# Side-chain replacements in a minibinder against sialate O-acetylesterase

The target was sialate O-acetylesterase from *Alistipes* sp. AF48-12.

Target sequence: MHDVYGFKDIVRSSPLLDGVEYRDGAAVLTFRETADGLSSGDGKPLSGFSVAGEDRRFHPATATVNPDGVGVTVRSEAVPSPVAVRYGWANFTREANLVNSAGLPAAPFRTDEWPLPTDDDL

Starting binder sequence: SSDEEIIKAIRDLLEIYRDRLKNAKSPSERREHLFQFLFWLQWLIERDPKVKNFVSADEIIKFLEKFPLSDKDMEIAREFLEELFQ

Here is the predicted structure of the unmutated complex.
Amino acid sequence: MHDVYGFKDIVRSSPLLDGVEYRDGAAVLTFRETADGLSSGDGKPLSGFSVAGEDRRFHPATATVNPDGVGVTVRSEAVPSPVAVRYGWANFTREANLVNSAGLPAAPFRTDEWPLPTDDDL
Amino acid sequence: SSDEEIIKAIRDLLEIYRDRLKNAKSPSERREHLFQFLFWLQWLIERDPKVKNFVSADEIIKFLEKFPLSDKDMEIAREFLEELFQ
Repeated sequence: MHDVYGFKDIVRSSPLLDGVEYRDGAAVLTFRETADGLSSGDGKPLSGFSVAGEDRRFHPATATVNPDGVGVTVRSEAVPSPVAVRYGWANFTREANLVNSAGLPAAPFRTDEWPLPTDDDL
Repeated sequence: SSDEEIIKAIRDLLEIYRDRLKNAKSPSERREHLFQFLFWLQWLIERDPKVKNFVSADEIIKFLEKFPLSDKDMEIAREFLEELFQ
């Protein structure tokens, strides 16, 4: 049976990170599956983002949807030269409020491949 | 949503993440799939609280125990699930 309205279609149509560029003290993210544009689902400032520099220490970050509606710019004054961004990673996603215009949420992601502290417990 | 639709959504979630958790190529990738799984489970419950009539925290913990998740990641998952199913 083909499921046109099922949960698999919801996951497929939800925003997915498509790219990241680090410039001008920020992480500039680009997404696919943005429908008619990205926003915060609750009308509050975007939250749930963190960034790290080369010291690999993540700090909470501010985030805004770019004018094109498909990008998000993420920065922290604590991290003047970001090289990594994470979303929904540390807080079980309750603070993560990024959606597309269909109200579908972005799931947690990261741009780094760094081992986590527990991954190195050998 | 009807009971059948809810049950199907739960099964789809478990099928997607059974495959992803089983086939993860590193502990880091498996952890990422765990966080995404917990996120989508929360999303389902928030949209339809009746989901909690068809699956329990213990059943989800038993599902996750089938995969080589670290003790730390399992503790994070248990705490998340206990809060979610309150």

All structures, and all effects on binding, were computed rather than measured.

## The surfaces around target F7 and R110

The first variant combined L13M and W40M. Binder L13, on helix 1, had touched target F7, while W40, on helix 2, lay against target F7, I10, V11, S14, P105 and A107. The pair was expected to hurt binding severely. No reliable complex was modelled, possibly because methionine could not cover the broad surface beneath the tryptophan ring.

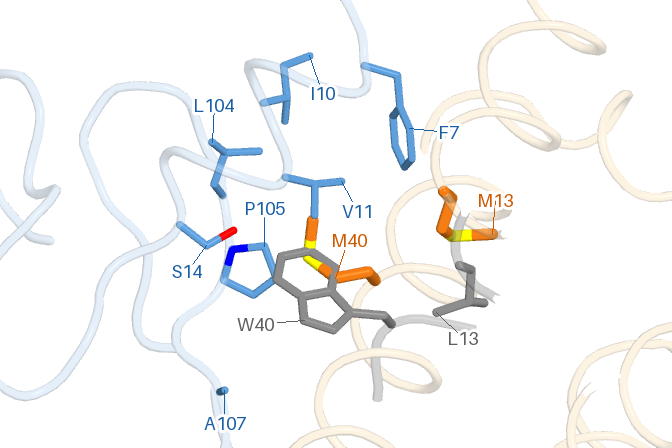
W40M and L13M near target F7, V11 and P105, with old side chains gray, new ones orange and target residues blue. In every panel, a dashed line is a polar contact in that particular model; only those that persist from model to model count as bonds in the text.

D12Y and K72R changed a helix 1 aspartate beside target F7 and K8 and a helix 5 lysine beside target T118. These replacements were expected to help greatly and entered the parent sequence, on which subsequent variants were built. Binder Y12 added target V11 to its neighbours, and R72 met target L122. Wider nonpolar coverage by tyrosine may have contributed, although neither replacement was tested alone.

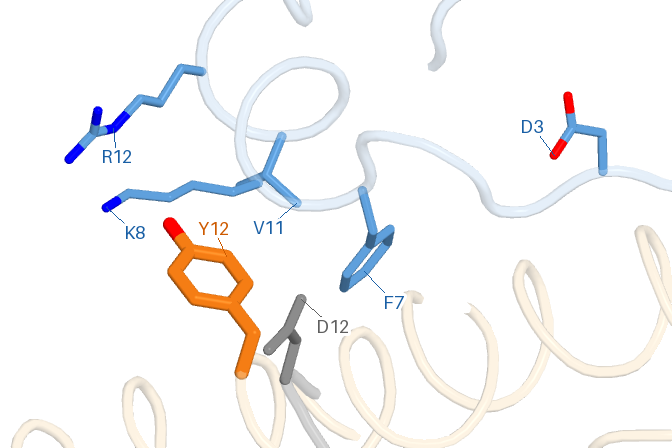
D12Y beside target F7, K8 and V11.

E29Q altered a helix 2 glutamate that grazed target R110, and S70F a loop serine without a lasting target partner. A large loss of binding was predicted. Neither new residue engaged the target, and binder E32 lost its salt bridge to target R110, suggesting that negative charge near this arginine mattered.

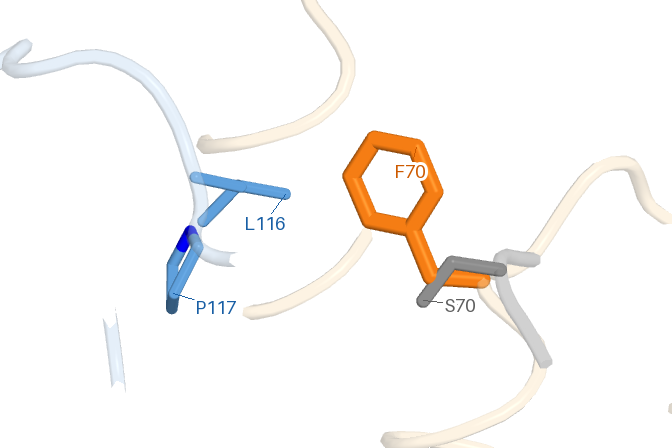
S70F with target L116 and P117.

A9M was paired with R47Q. Binder A9 had contacted target V4 and F7, while R47 touched target V4 and hydrogen-bonded to H2 and the D3 backbone. Together they were expected to hurt badly, and the binder could not be placed reliably. Crowding by methionine or loss of the arginine's contacts could have been responsible.

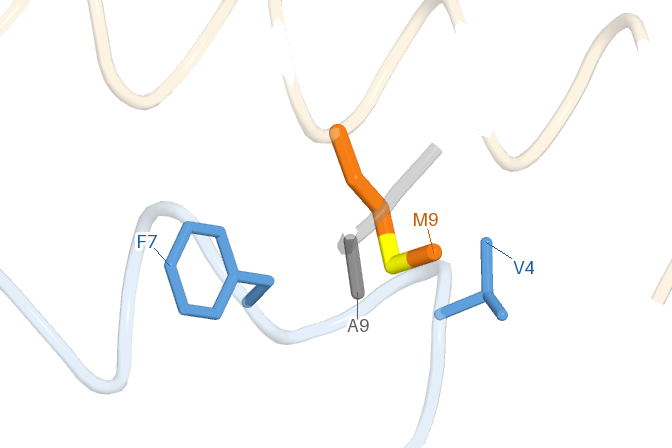
A9M beside target V4 and F7.

W40N, P49Q and R72Y replaced the tryptophan spanning target F7 to A107, a helix 3 proline brushing target H2, and the arginine against target L122. This combination was expected to hurt greatly and gave no dependable arrangement. As with W40M, losing the large aromatic ring was a plausible but unisolated cause.

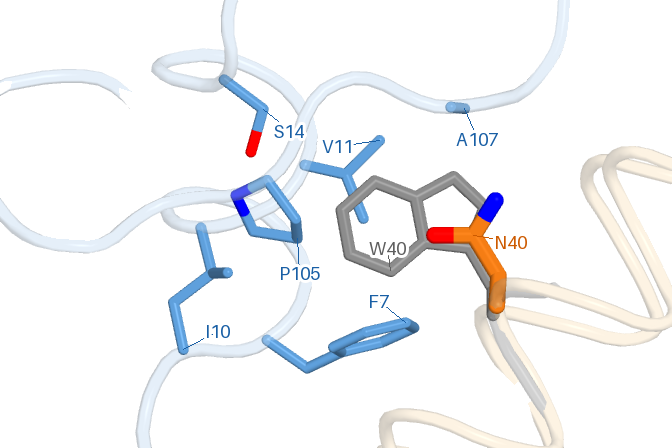
W40N, laid onto the earlier pose, near target F7, V11 and P105.

## Helix 2 and the target's loops

S28G removed a serine hydrogen-bonded to the target W114 backbone, while F35Y added a hydroxyl to a ring against target W89, A90 and P108. The variant was expected to help and became the parent sequence. Binder Y35 kept those contacts and hydrogen-bonded to the target A90 backbone, while G28 only skimmed the surface. The added bond may have contributed.

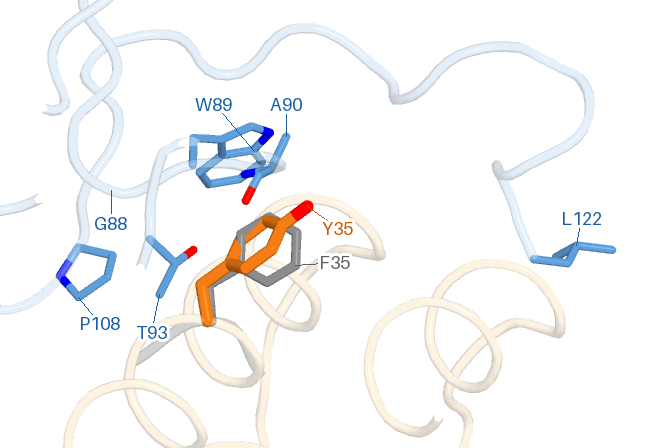
F35Y among target W89, A90 and P108.

L44Q and F80L changed a leucine against target V4 and F7 and a helix 5 phenylalanine against target T93 and R94. Binding was expected to suffer greatly. The complex could not be modelled with confidence, perhaps because a polar amide suited the nonpolar patch poorly.

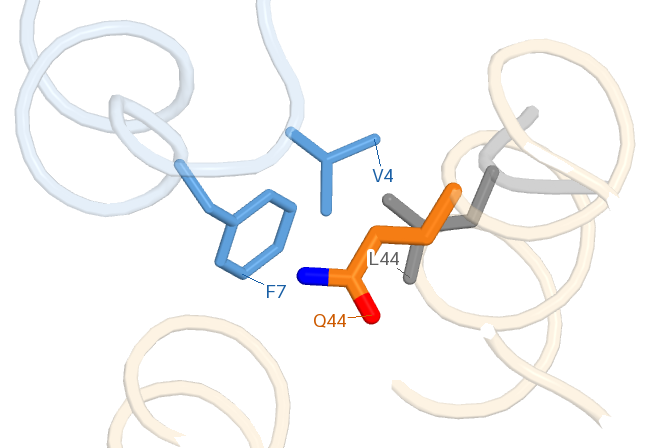
L44Q beside target V4 and F7.

Of the binder residues changed by K8E, Q42N and D73S, only Q42 had a steady partner, hydrogen-bonding to target R94. The set was expected to hurt. The shorter N42 merely brushed target T93, and binder Y35 lost its hydrogen bond, but these changes did not identify the cause.

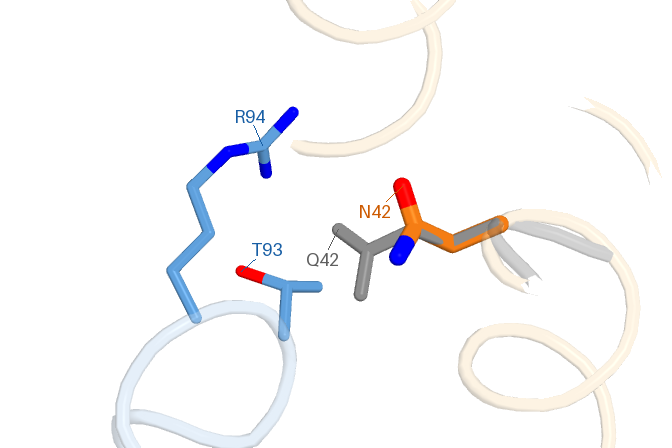
Q42N near target T93 and R94.

E32A trimmed a glutamate lying against target W89 and F109, and L44E charged the position facing target V4 and F7. Severe harm to binding was predicted, with no trustworthy placement. Burying a carboxylate against nonpolar groups was probably costly, as shortening residue 32 may also have been.

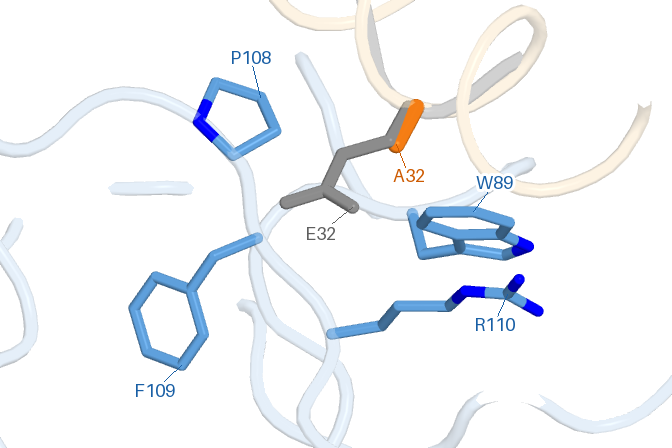
E32A, laid onto the earlier pose, near target W89, F109 and R110.

Q42N returned alongside E29D and D71K. Binder Q42 had bonded to target R94, E29 had grazed target R110, and D71 lacked a steady partner. The combination was expected to help, and all three joined the parent sequence. Binder D29 formed a salt bridge with target R110, N42 rested on target T93, and binder Y35, L38 and F80 gained target F92. These gains may have outweighed the loss of Y35's hydrogen bond.

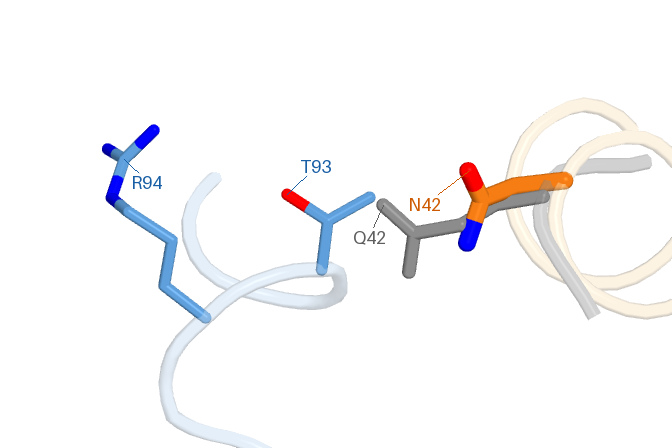
Q42N with target T93 and R94.

## The target's P105–P108 loop and F7 region

A9S and F39L altered an alanine touching target F7 and a helix 2 ring covering target F92 and P105–P108. They were expected to hurt substantially, and no convincing complex emerged. Leucine may have been too small for this loop, or serine too polar for target F7.

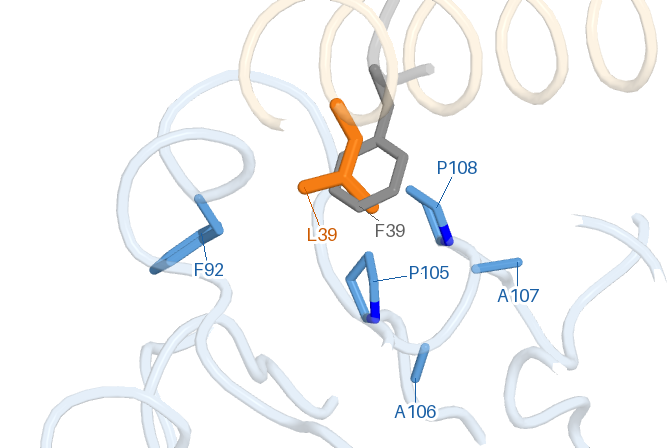
F39L against target F92 and P105–P108.

R31E reversed a charge beside target W89 and L116, while L44D replaced the leucine on target V4 and F7. This variant was expected to hurt. The binder shifted, with E31 keeping both neighbours and D44 losing its own, again suggesting a need for nonpolar character at position 44.

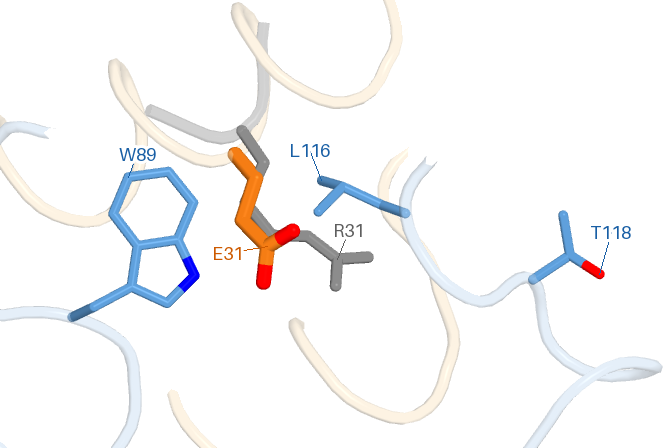
R31E near target W89, L116 and T118.

F39Y extended the ring over target F92 and P105–P108, and R47M replaced an arginine bonded to the target D3 backbone. Predicted binding fell sharply. Binder Y39 hydrogen-bonded to target Y87 and the A106 backbone, but the binder moved, M47 disengaged and D29 lost its salt bridge. Accommodating the hydroxyl may have cost more than the new bonds returned.

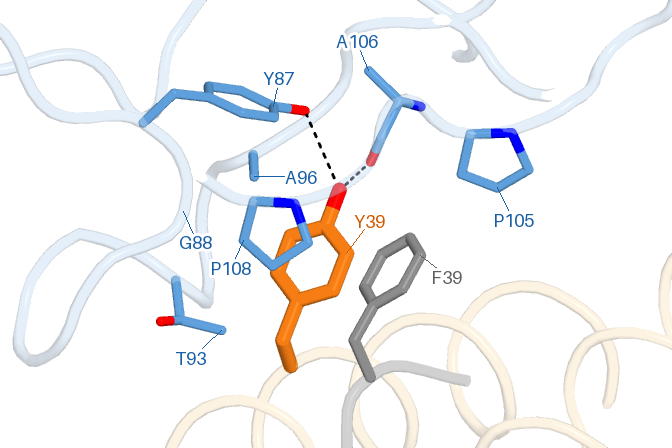
F39Y among target Y87, T93, A106 and P108.

On helix 1, E5N changed a residue against target Y5, and Y12M one against target F7, K8 and V11. Binding was expected to stay about level, so the parent sequence was retained. Binder N5 kept its partner, and M12 lost only target V11, suggesting that position 12 did not strictly require a ring.

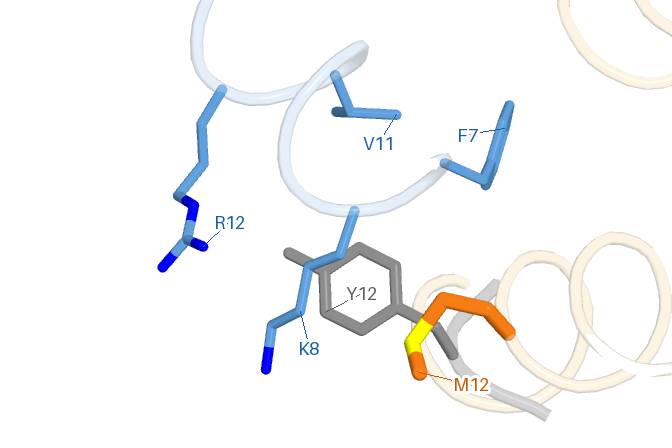
Y12M beside target F7, K8 and V11.

## The start of helix 2 and target W89 and R110

R31L and E32P replaced adjacent residues on target W89. Binder R31 had also touched target L116, while E32 met target F109 and hydrogen-bonded to the R110 backbone. The pair was expected to hurt greatly. Binder L31 preserved its contacts, but P32 kept only target W89, and D29's salt bridge disappeared. Proline may have distorted the helix.

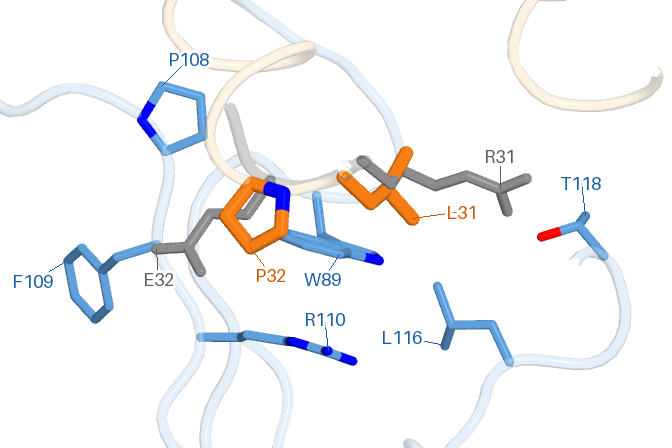
E32P and R31L near target W89, F109, R110 and L116.

G28D and F39D introduced acids at a glycine skimming target W89, R110 and L116 and at the ring covering target F92 and P105–P108. A large penalty to binding was predicted, and the binder's position became uncertain. A short, charged side chain probably suited the largely nonpolar loop poorly.

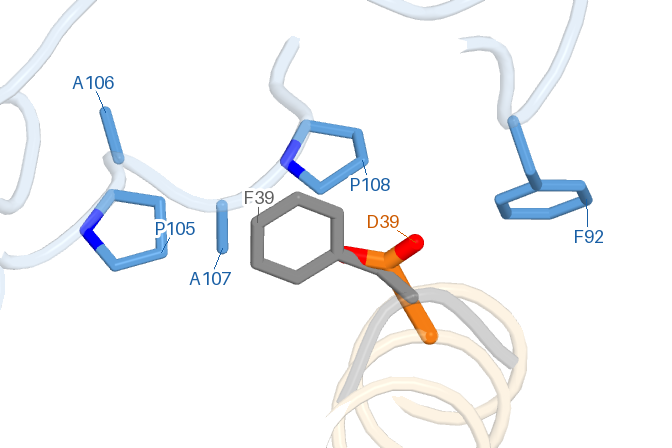
F39D against target F92 and P105–P108.

G28A added a methyl group at the same glycine, and D48E lengthened a loop residue grazing target D3 and V4. These replacements were expected to hurt. Binder A28 contacted target L116 and E32 gained a salt bridge to target R110, while N42 lost target T93. The contacts offered no clear explanation.

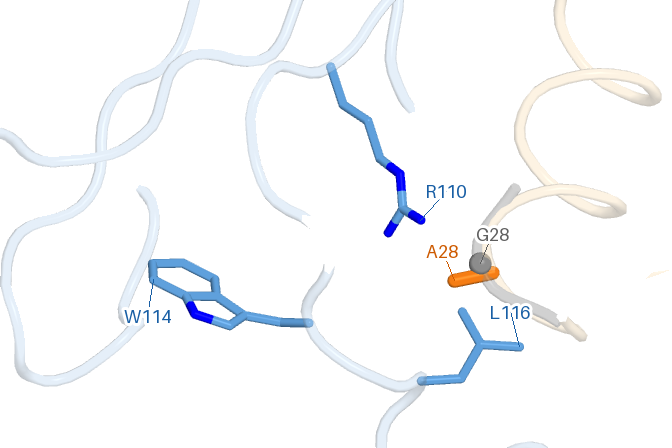
G28A near target R110, W114 and L116.

D29P replaced the acid paired with target R110, and R31K the arginine against target W89 and L116. The variant was expected to hurt considerably. Binder K31 kept both neighbours, whereas P29 only brushed target R110, making the missing salt bridge a likely cause.

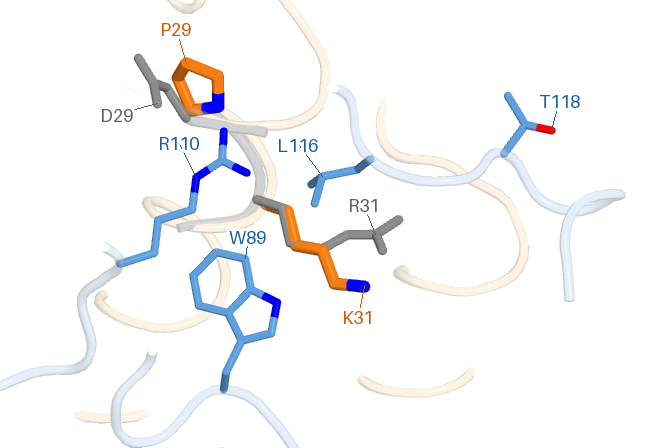
R31K and D29P near target W89, R110 and L116.

A9I, Y12F and E32K changed two helix 1 residues on target F7 and the glutamate beside target W89, F109 and R110. Binding was expected to be much poorer. Binder I9 moved to target D3, F12 exchanged target V11 for V4, and K32 kept only target W89. Binder D29 also lost its salt bridge. Repulsion between lysine and target R110, or crowding at position 9, could explain the result.

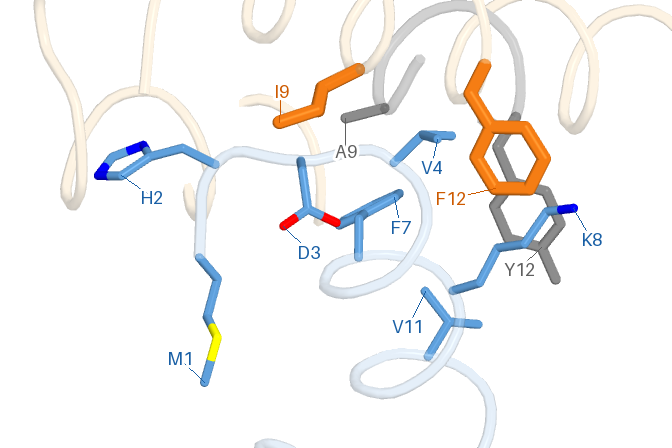
Y12F and A9I near target D3, V4, F7 and K8.

## The whole interface

The best design carried D12Y, S28G, E29D, F35Y, Q42N, D71K and K72R. Its interface was modelled with confidence, and its predicted binding was far better than that of the starting design.

Final binder sequence: SSDEEIIKAIRYLLEIYRDRLKNAKSPGDRREHLYQFLFWLNWLIERDPKVKNFVSADEIIKFLEKFPLSKRDMEIAREFLEELFQ

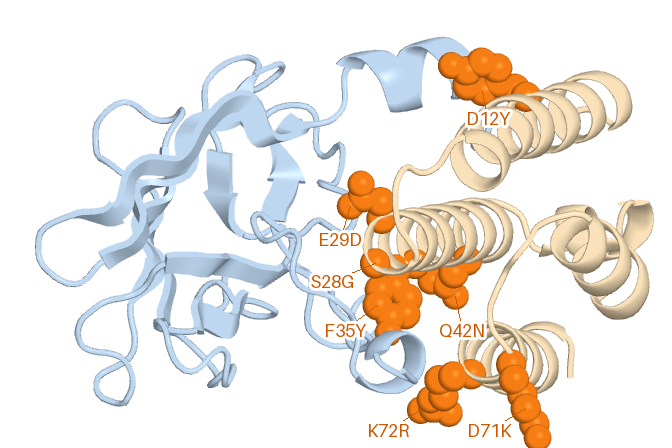
The final complex, with the target pale blue, the binder pale orange and side chains differing from the start as orange spheres.

The predictions favored a nonpolar, largely aromatic face on helix 2. Binder Y35 lay on target W89 and A90, F39 covered the target P105–P108 loop, and binder W40, W43 and L44 gathered around target F7. Helix 1 supported this face with a small alanine at position 9 and a large uncharged residue at 12, while binder L38 and F80 met target F92. At the edges, the favored design placed acidic D29 and E32 near target R110, and R47 against the target D3 backbone.

The predictions disfavored variants that replaced binder F39 or W40, made position 44 polar, enlarged position 9, or removed the acid at 29 or 32. Because every variant combined replacements, these preferences for individual positions remained inferences.